Our target was glycine cleavage system protein H from an unclassified Chloroflexota bacterium, a member of the family of lipoyl carriers used in glycine breakdown.

The target sequence: MFKVKQGCWYSQAGMWVQLEDGLARAGVTDFAQQTSGDVAFVALPRPGSTIRQGASLGEIETVKVTFDVTSPVSGGVREVNPALEDSPELVNQDPYGAGWLVLVELSDWETDRANLLTAEQYLDVMRAQAEEEAKNR

The binder, a nanobody, started from this sequence: QVQLVESGGGLVRTGGSLRLSCAASGSVSRFNLRKWYRQAPGLQREWIATILLGNTPTYASSVEGRFTGSRENEETVYLYLNNLEPEDTAVYYCEVFPGFFFKSYWGQGTQVTVSS

Predicted complex (target, then binder):
């Protein structure tokens, strides 16, 4: 039932990364958003600010809890998704499309890529997460 | 049951060094993302480092250049604290971060005290 998009890189934290001609678009994976509950609010960085792989880039508030969003890449924030202010549910409804979070001017893609997963590797992470979640019910 | 243990804290003089360790056991040790935080009395918990599977950890600006993270294996990561100052005094915590919509696992913390 969970979808992964071919041609993307993935973080273990649950984000996808798609290269777009020297930029990277990133968002929450379908698997991650299915476990989150309905997204009510998304706090994203300002365009022009700097984010670093493994550091916070913002927060997602669901009906259950607020989650810190671990950045999958390093670079300068070119754009954040303006639709999410009024329509945060897009993260749930279209995580790989209209629910995207940030567009980043990459500063060190070689280093970022070394810490990211292919779609196949991310499927293995999803299985481990689902198994651990089943133990915690 | 997940066991997550920080160790290596202690009392050290300004300019000194310590090595903290974070050891995860059980099924969640297979989640590679480790984050280090610290909390001084009366302050909010501060993120200070993320240790990824690869070779290049990420640091908060407040500790960059002085602290170095490394991974020994799937279970254990280290945080090397160098050039310590009194403002580094805090309880240091390790988090095993399975993913941001999943419950994290935390250790009990290890106290670092830096005297002048």
């Amino acid at each position: 039932m969970f979808k992964v998009k071919q041609g993307c890189w993935y973080s273990q934290a649950g984000m996808w990364v798609q290269l777009e001609d020297g930029l990277a678009r990133a968002g929450v994976t379908d698997f991650a958003q299915q476990t989150s509950g309905d997204v009510a609010f998304v706090a994203l960085p300002r365009p022009g600010s700097t984010i670093r792989q493994g550091a916070s880039l913002g927060e997602i508030e669901t009906v259950k809890v607020t989650f810190d969003v671990t950045s999958p890449v390093s670079g300068g924030v070119r754009e954040v998704n303006p639709a999410l202010e009024d329509s945060p549910e897009l993260v749930n409804q279209d995580p790989y499309g209209a629910g995207w979070l940030v567009l980043v001017e990459l500063s060190d893609w070689e280093t970022d890529r070394a810490n990211l997963l292919t779609a196949e590797q991310y499927l293995d992470v999803m299985r481990a997460q689902a198994e651990e979640e089943a133990k915690n019910r | 049951q997940v066991q997550l243990v920080e160790s290596g804290g202690g009392l050290v003089r300004t300019g000194g060094s310590l090595r903290l360790s974070c050891a995860a056991s059980g099924s969640v040790s297979r989640f590679n993302l480790r984050k280090w935080y610290r909390q001084a009395p009366g302050l909010q918990r501060e993120w200070i480092a993320t240790i990824l599977l690869g070779n290049t950890p990420t640091y908060a600006s407040s500790v960059e250049g002085r602290f170095t993270g490394s991974r020994e294996n799937e279970e254990t990561v280290y945080l090397y604290l160098n050039n310590l100052e009194p403002e580094d005094t805090a309880v240091y915590y390790c988090e095993v971060f399975p993913g941001f919509f999943f419950k994290s696992y935390w250790g009990q913390g290890t106290q670092v005290t830096v005297s002048s």

The site spanned a helical face of the target, including F31, A32, V125, Q129 and E132, nearby strand residues such as F67 and T70, and the loops around Q12 and Q53. We numbered each chain sequentially, without an antibody scheme, and every swap was in the binder. All the structures and binding effects here were computed, and none was measured.

## Mutant 1: L52->T and F101->Q

With L52->T and F101->Q in place, the binder was predicted to underperform the starting design. In CDR2, L52 had rested against target Q53 and N115, whereas threonine made a hydrogen bond to N115. In CDR3, glutamine kept target A32 and S36 and added T35, but lost the ring's contacts with I60 and F67. Giving up hydrophobic contact at both positions probably cost more than the new polar contacts returned, so we kept the starting design.

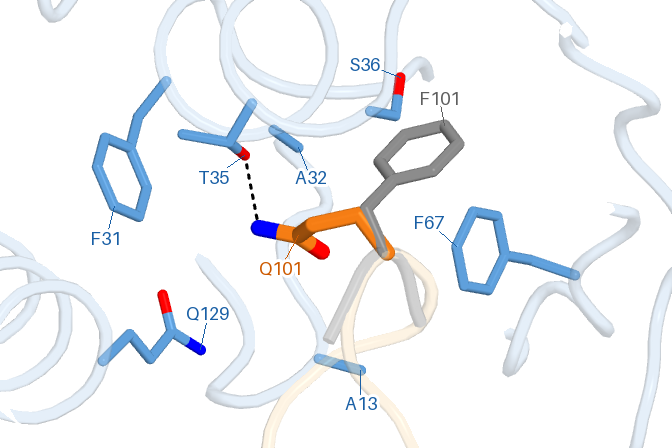
F101->Q is shown near target F31, A32, T35 and F67, with the old side chain gray, the new one orange and target residues blue. In every panel, a dashed line is a polar contact in that particular model; the text counts only contacts that most of the models share.

## Mutant 2: L33->F and L52->G

Next came L33->F and L52->G, giving a far looser predicted binder than the starting design. The backbone of L33, in CDR1, had hydrogen-bonded to target Q12, and L52 had covered target Q53 and N115. The mutant could not be placed reliably on the target, so there were no new contacts to explain the result, and we set it aside.

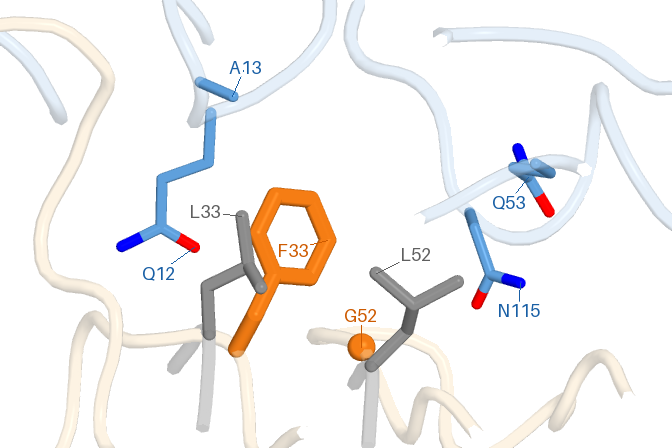
L33->F and L52->G are shown with target Q12, A13, Q53 and N115.

## Mutant 3: L53->Y and F100->G

After L53->Y and F100->G, modelled binding moved sharply upward from the starting design. L53 in CDR2 had only grazed target N115, while Y53 made a backbone hydrogen bond to target Q12. F100 in CDR3 had lain against target A13, G14, M15 and V28, with a backbone bond to A13, yet glycine made only faint contact.

The binder shifted, bringing its S29 against target E132 and its F31 against target V125. Perhaps removing the ring let the loops settle better, though the tyrosine could share the credit. This became the best design so far.

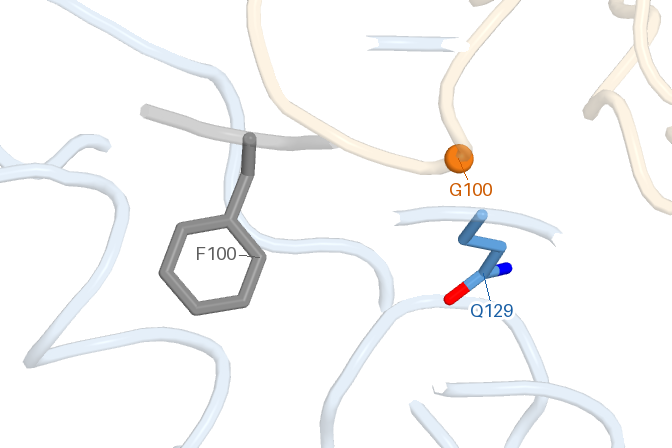
F100->G is shown near target Q129, with the old binder laid onto the new pose.

## Mutant 4: S29->K and F102->I

Carrying S29->K and F102->I, the binder fell short of the best design so far in the prediction. Serine in CDR1 had sat against target E132, but lysine found no stable partner. In CDR3, isoleucine kept target E133 and traded T35 for target F31 and Q129. As the binder moved, its R30 formed salt bridges with target E131 and E132 but also approached the like-charged K135. That repulsion and lost CDR1 packing may have outweighed the gains.

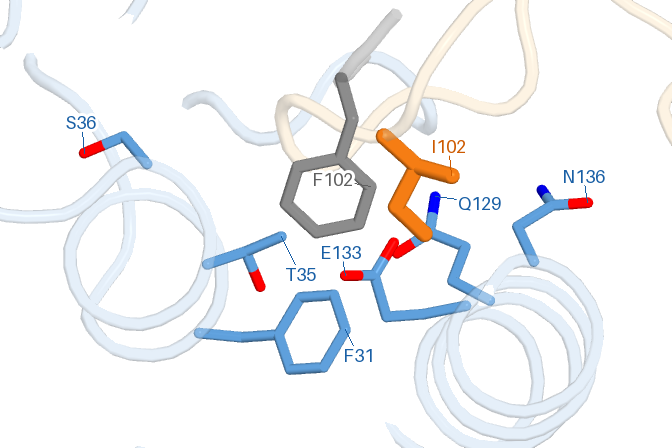
F102->I is shown among target F31, T35, Q129 and E133.

## Mutant 5: F31->Y and L52->F

We then evaluated F31->Y and L52->F, which gave a tighter predicted binder than the best design so far. Tyrosine in CDR1 retained the packing on target V125 and A128 and added Q129, including a backbone hydrogen bond. F52 kept leucine's contact with target Q12 and also reached N115. Both rings covered more target, a plausible source of the gain, and we carried both swaps forward.

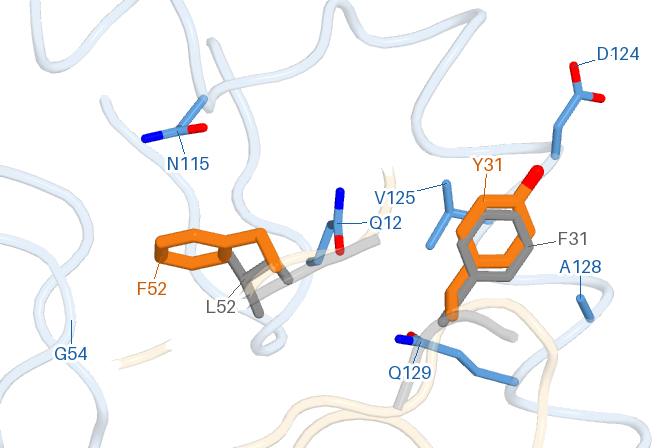
F31->Y and L52->F are shown with target Q12, N115, V125, A128 and Q129.

## Mutant 6: N55->L and F101->N

In the model, N55->L and F101->N moved binding neither up nor down appreciably from the best design so far. Leucine in CDR2 settled against target N115, which asparagine had hardly reached. N101 gave up the ring's packing on target A13, F31 and A32 and made a backbone hydrogen bond to E133. Either the changes offset each other or this design had little need of the ring. We adopted neither swap.

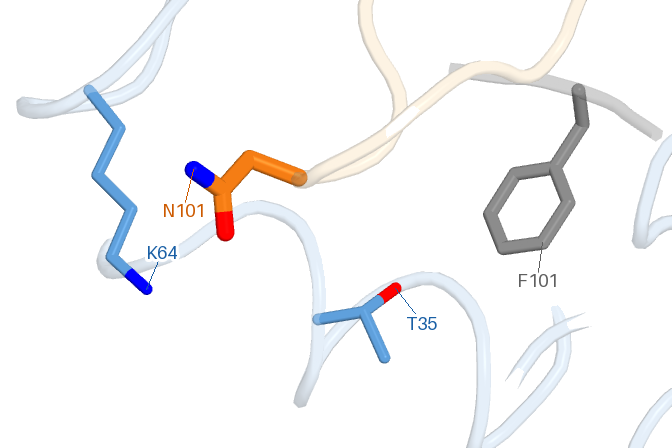
F101->N is shown near target T35 and K64, with the old binder laid onto the new pose.

## Mutant 7: S29->L and G100->Y

With S29->L and G100->Y, the binder was expected to do worse than the best design so far. Leucine touched target A128 as well as E132. Where glycine had made almost no contact, tyrosine lay against target E132 and E133 and hydrogen-bonded to N136. These added contacts did not explain the decline, although covering acidic groups or restricting a flexible loop can carry a cost.

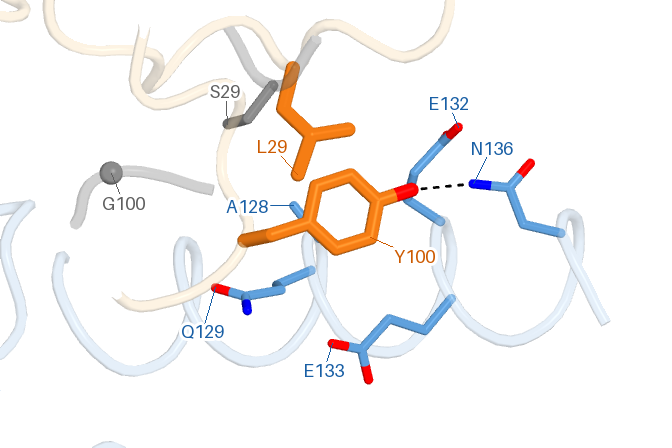
S29->L and G100->Y are shown by target A128, E132, E133 and N136, with the old binder laid onto the new pose.

## Mutant 8: S29->D and K35->T

The pair S29->D and K35->T produced a much looser predicted binder than the best design so far. Aspartate left target E132, as might be expected of a like charge, and only brushed Q12, V125 and A128. K35, at the end of CDR1, had both hydrogen-bonded to and packed against target T70. Threonine, probably too short, held no lasting contact.

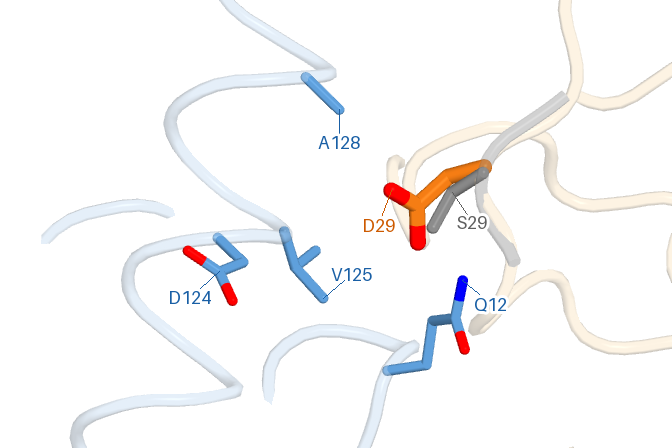
S29->D is shown near target Q12, D124, V125 and A128, with the old binder laid onto the new pose.

## Mutant 9: Y53->F and T56->R

After Y53->F and T56->R, computed binding stayed about level with the best design so far. Both CDR2 positions kept their backbone hydrogen bonds, 53 to target Q12 and 56 to target N115. Because those bonds used the main chain, the tyrosine hydroxyl and threonine side chain appeared dispensable. With no clear gain, we retained Y53 and T56.

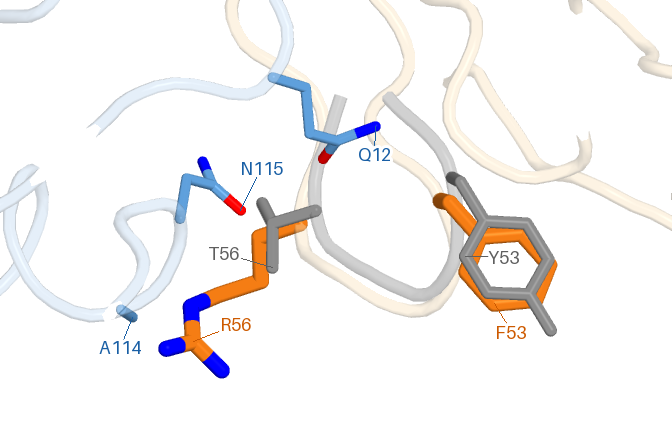
Y53->F and T56->R are shown with target Q12, A114 and N115.

## Mutant 10: S29->H and T58->D

With S29->H and T58->D in place, the binder was predicted to fall far behind the best design so far. Histidine lay against target V125 instead of E132. T58 in CDR2 had packed on target Q53 and bonded to its backbone, and aspartate exchanged this for a salt bridge with target R52. The binder shifted, losing packing at its Y31, K35 and W47. The new charge pair apparently could not make up for that disturbance.

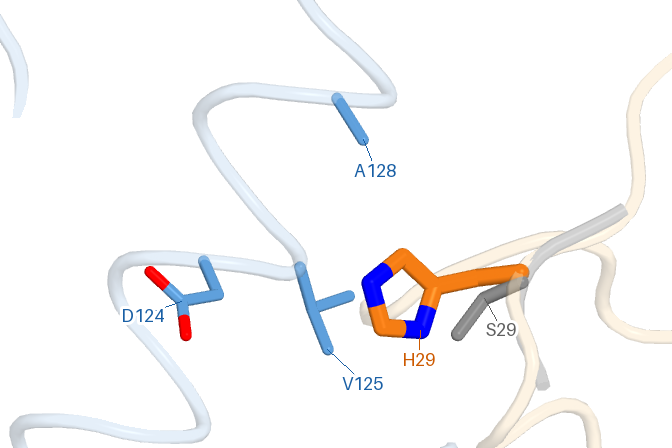
S29->H is shown near target D124, V125 and A128, with the old binder laid onto the new pose.

## Mutant 11: S29->R and Y31->F

We evaluated S29->R with Y31->F, and the result was a looser predicted binder than the best design so far. Arginine lost serine's contact with target E132 and found no steady replacement, despite the opposite charge. Binder F31 kept target V125 but lost A128 and Q129, backbone bond included. CDR1 thus seemed to hold the helix less well, though either swap could have been responsible.

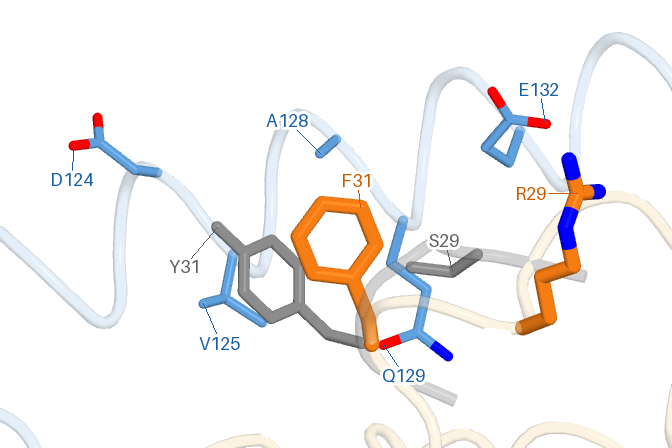
S29->R and Y31->F are shown with target V125, A128, Q129 and E132.

## Mutant 12: Y53->G and Y59->L

Modelled binding after Y53->G and Y59->L moved downward relative to the best design so far. L59 in CDR2 preserved the backbone hydrogen bond to target R52, but G53 lost the one to target Q12, and the binder shifted. Since phenylalanine had kept that bond, a ring at 53 may have helped hold the backbone in position. An effect of Y59->L could not be excluded.

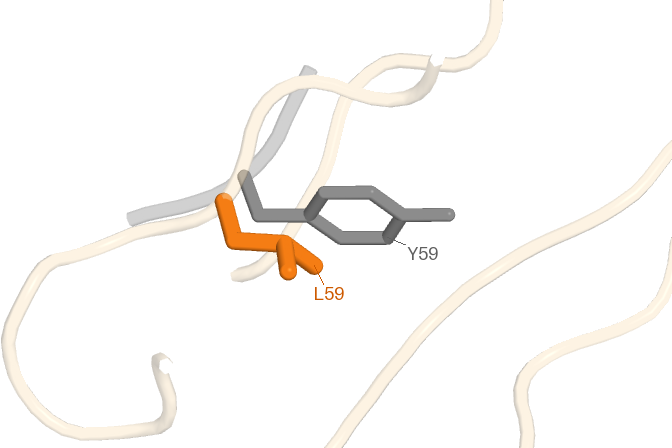
Y59->L is shown with no target residue near enough to draw.

## Mutant 13: L33->V and K35->N

With L33->V and K35->N, the binder greatly underperformed the best design so far in the model. Leucine had only skimmed target A13 and T70, and valine packed on Q12. Asparagine lost both of lysine's interactions with target T70 and merely grazed G54. The binder moved, and its S27 and S29 left target E132. As with threonine, a shorter side chain at 35 probably lacked the reach.

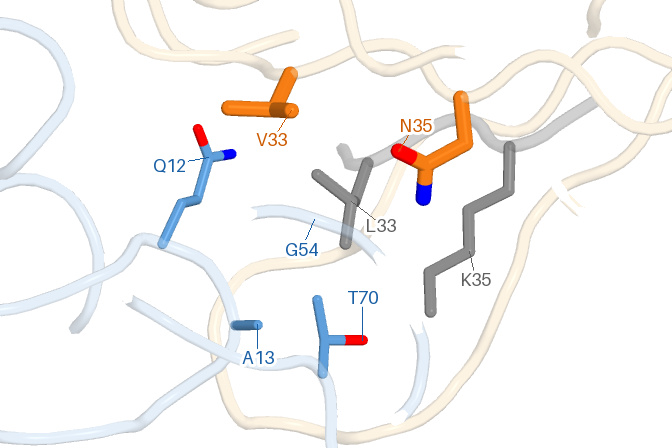
L33->V and K35->N are shown with target Q12, A13, G54 and T70.

## Mutant 14: S27->E and K35->Q

Next were S27->E and K35->Q, which gave a far looser predicted binder than the best design so far. S27 in CDR1 had hydrogen-bonded to target E132, and K35 to target T70. No trustworthy arrangement of the complex emerged. Glutamate may have been repelled by E132, and glutamine lacked lysine's charge, but we had no contacts to confirm either idea.

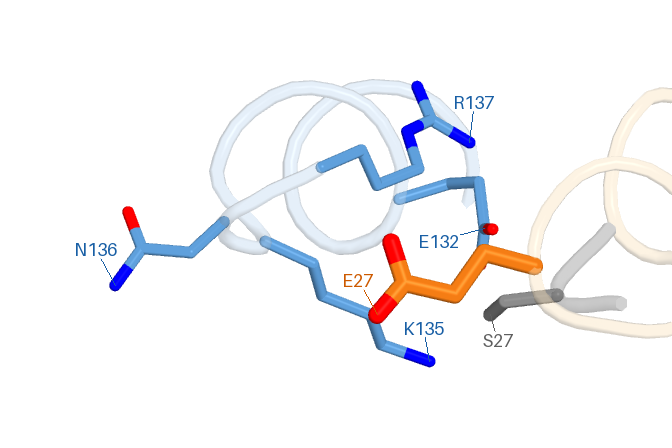
S27->E is shown near target E132, K135 and N136, with the mutant laid onto the earlier design's pose.

## Mutant 15: S27->L and F101->T

After S27->L and F101->T, predicted binding moved upward from the best design so far. Leucine gave up the hydrogen bond to target E132 and had no persistent contact. Threonine kept target F31 and A32 and exchanged A13 for T35. The binder shifted, setting its V28 against target A128 and E132 and its Y31 against target L117. The gain plausibly came from this reseating, though neither swap was isolated. We carried both forward.

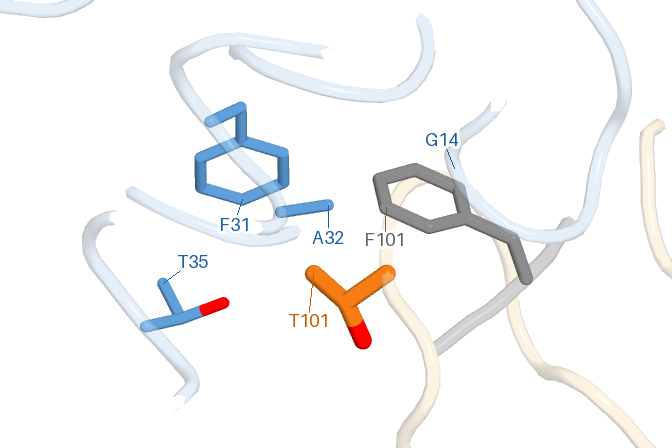
F101->T is shown by target F31, A32 and T35, with the old binder laid onto the new pose.

## Mutant 16: T56->G and G100->S

With T56->G and G100->S in place, the binder was predicted to trail the best design so far. G56 retained the backbone bond to target N115. In the current pose, the backbone of G100 had hydrogen-bonded to target Y122 and to the backbone of Q12. Serine lost both bonds and rested on target F31 and Q129. Even a small side chain may have disturbed that close approach, although a more flexible CDR2 could also have contributed.

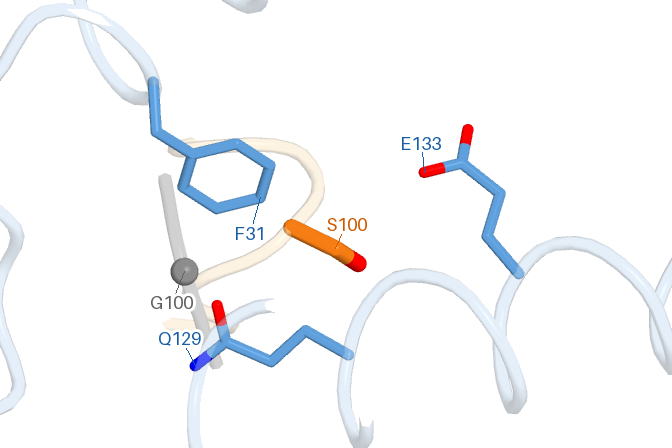
G100->S is shown near target F31, Q129 and E133, with the old binder laid onto the new pose.

## Mutant 17: F52->N and T101->I

The swaps F52->N and T101->I yielded a looser predicted binder than the best design so far. F52 had spanned target Q53, G54 and N115, whereas asparagine touched only N115, albeit with a hydrogen bond. Isoleucine kept target F31 and T35 but lost A32, and binder W47 came off target R52. As with threonine at 52, a polar bond seemed a poor substitute for broader packing.

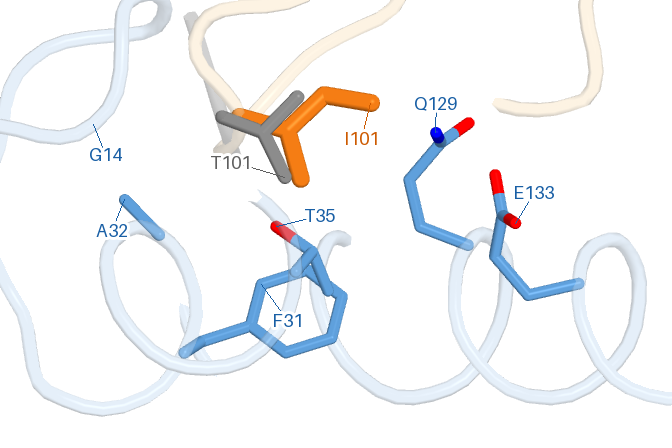
T101->I is shown among target F31, A32, T35 and Q129.

## Mutant 18: F97->L and F102->Q

In the model, F97->L and F102->Q moved binding downward from the best design so far. F97 in CDR3 had packed on target A13, which leucine hardly reached. F102 had occupied a largely hydrophobic patch of target V28, A32, S36, I60 and F67. Glutamine kept only F67 and bonded to the backbone of target A13, probably too little to replace the ring.

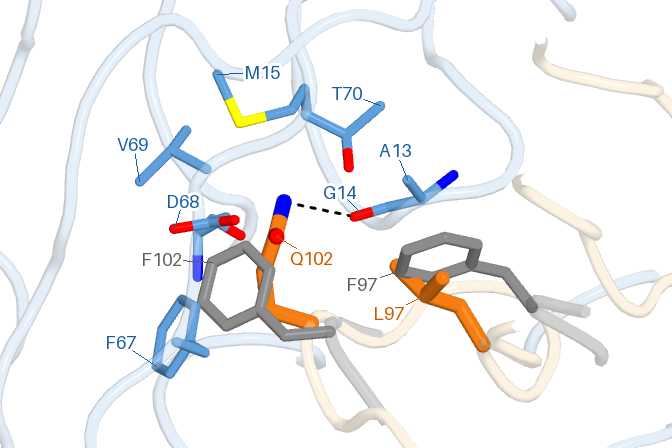
F97->L and F102->Q are shown with target A13, M15, F67 and T70.

## What the target favored

The best design overall was mutant 15, carrying S27->L, F31->Y, L52->F, L53->Y, F100->G and F101->T. It was predicted to bind far better than the start, with a confidently modelled interface.

Its sequence: QVQLVESGGGLVRTGGSLRLSCAASGLVSRYNLRKWYRQAPGLQREWIATIFYGNTPTYASSVEGRFTGSRENEETVYLYLNNLEPEDTAVYYCEVFPGGTFKSYWGQGTQVTVSS

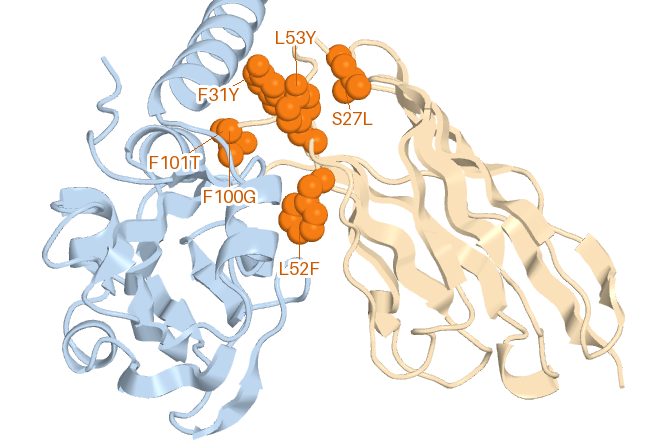
The final complex is shown with the target pale blue, the binder pale orange and the side chains that differ from the start as orange spheres.

Because swaps came in pairs, each preference remained an inference. In CDR3, the predictions favored glycine at 100, with its backbone against target Q12 and Y122, a compact threonine at 101 beside target F31, A32 and T35, and phenylalanines at 97 and 102, the latter on the hydrophobic patch around target I60 and F67.

In CDR1, they favored V28, a small S29 and an aromatic Y31 along the target's helical face. They also favored the long, positive K35, which ended up bonded to target G54 and T70 and in a salt bridge with D68. Every mutant that replaced it fared far worse.

Around CDR2, they favored rings at 52 and 53 and threonine at 58. Binder W47, T50, Y59 and E64, never varied or varied only once, helped hold the target loop from R52 to A55.

The predictions argued against enlarging position 29, shortening K35, adding a side chain at 100, placing acidic residues near target E132, and trading the packing at 52 or 102 for a small or polar side chain.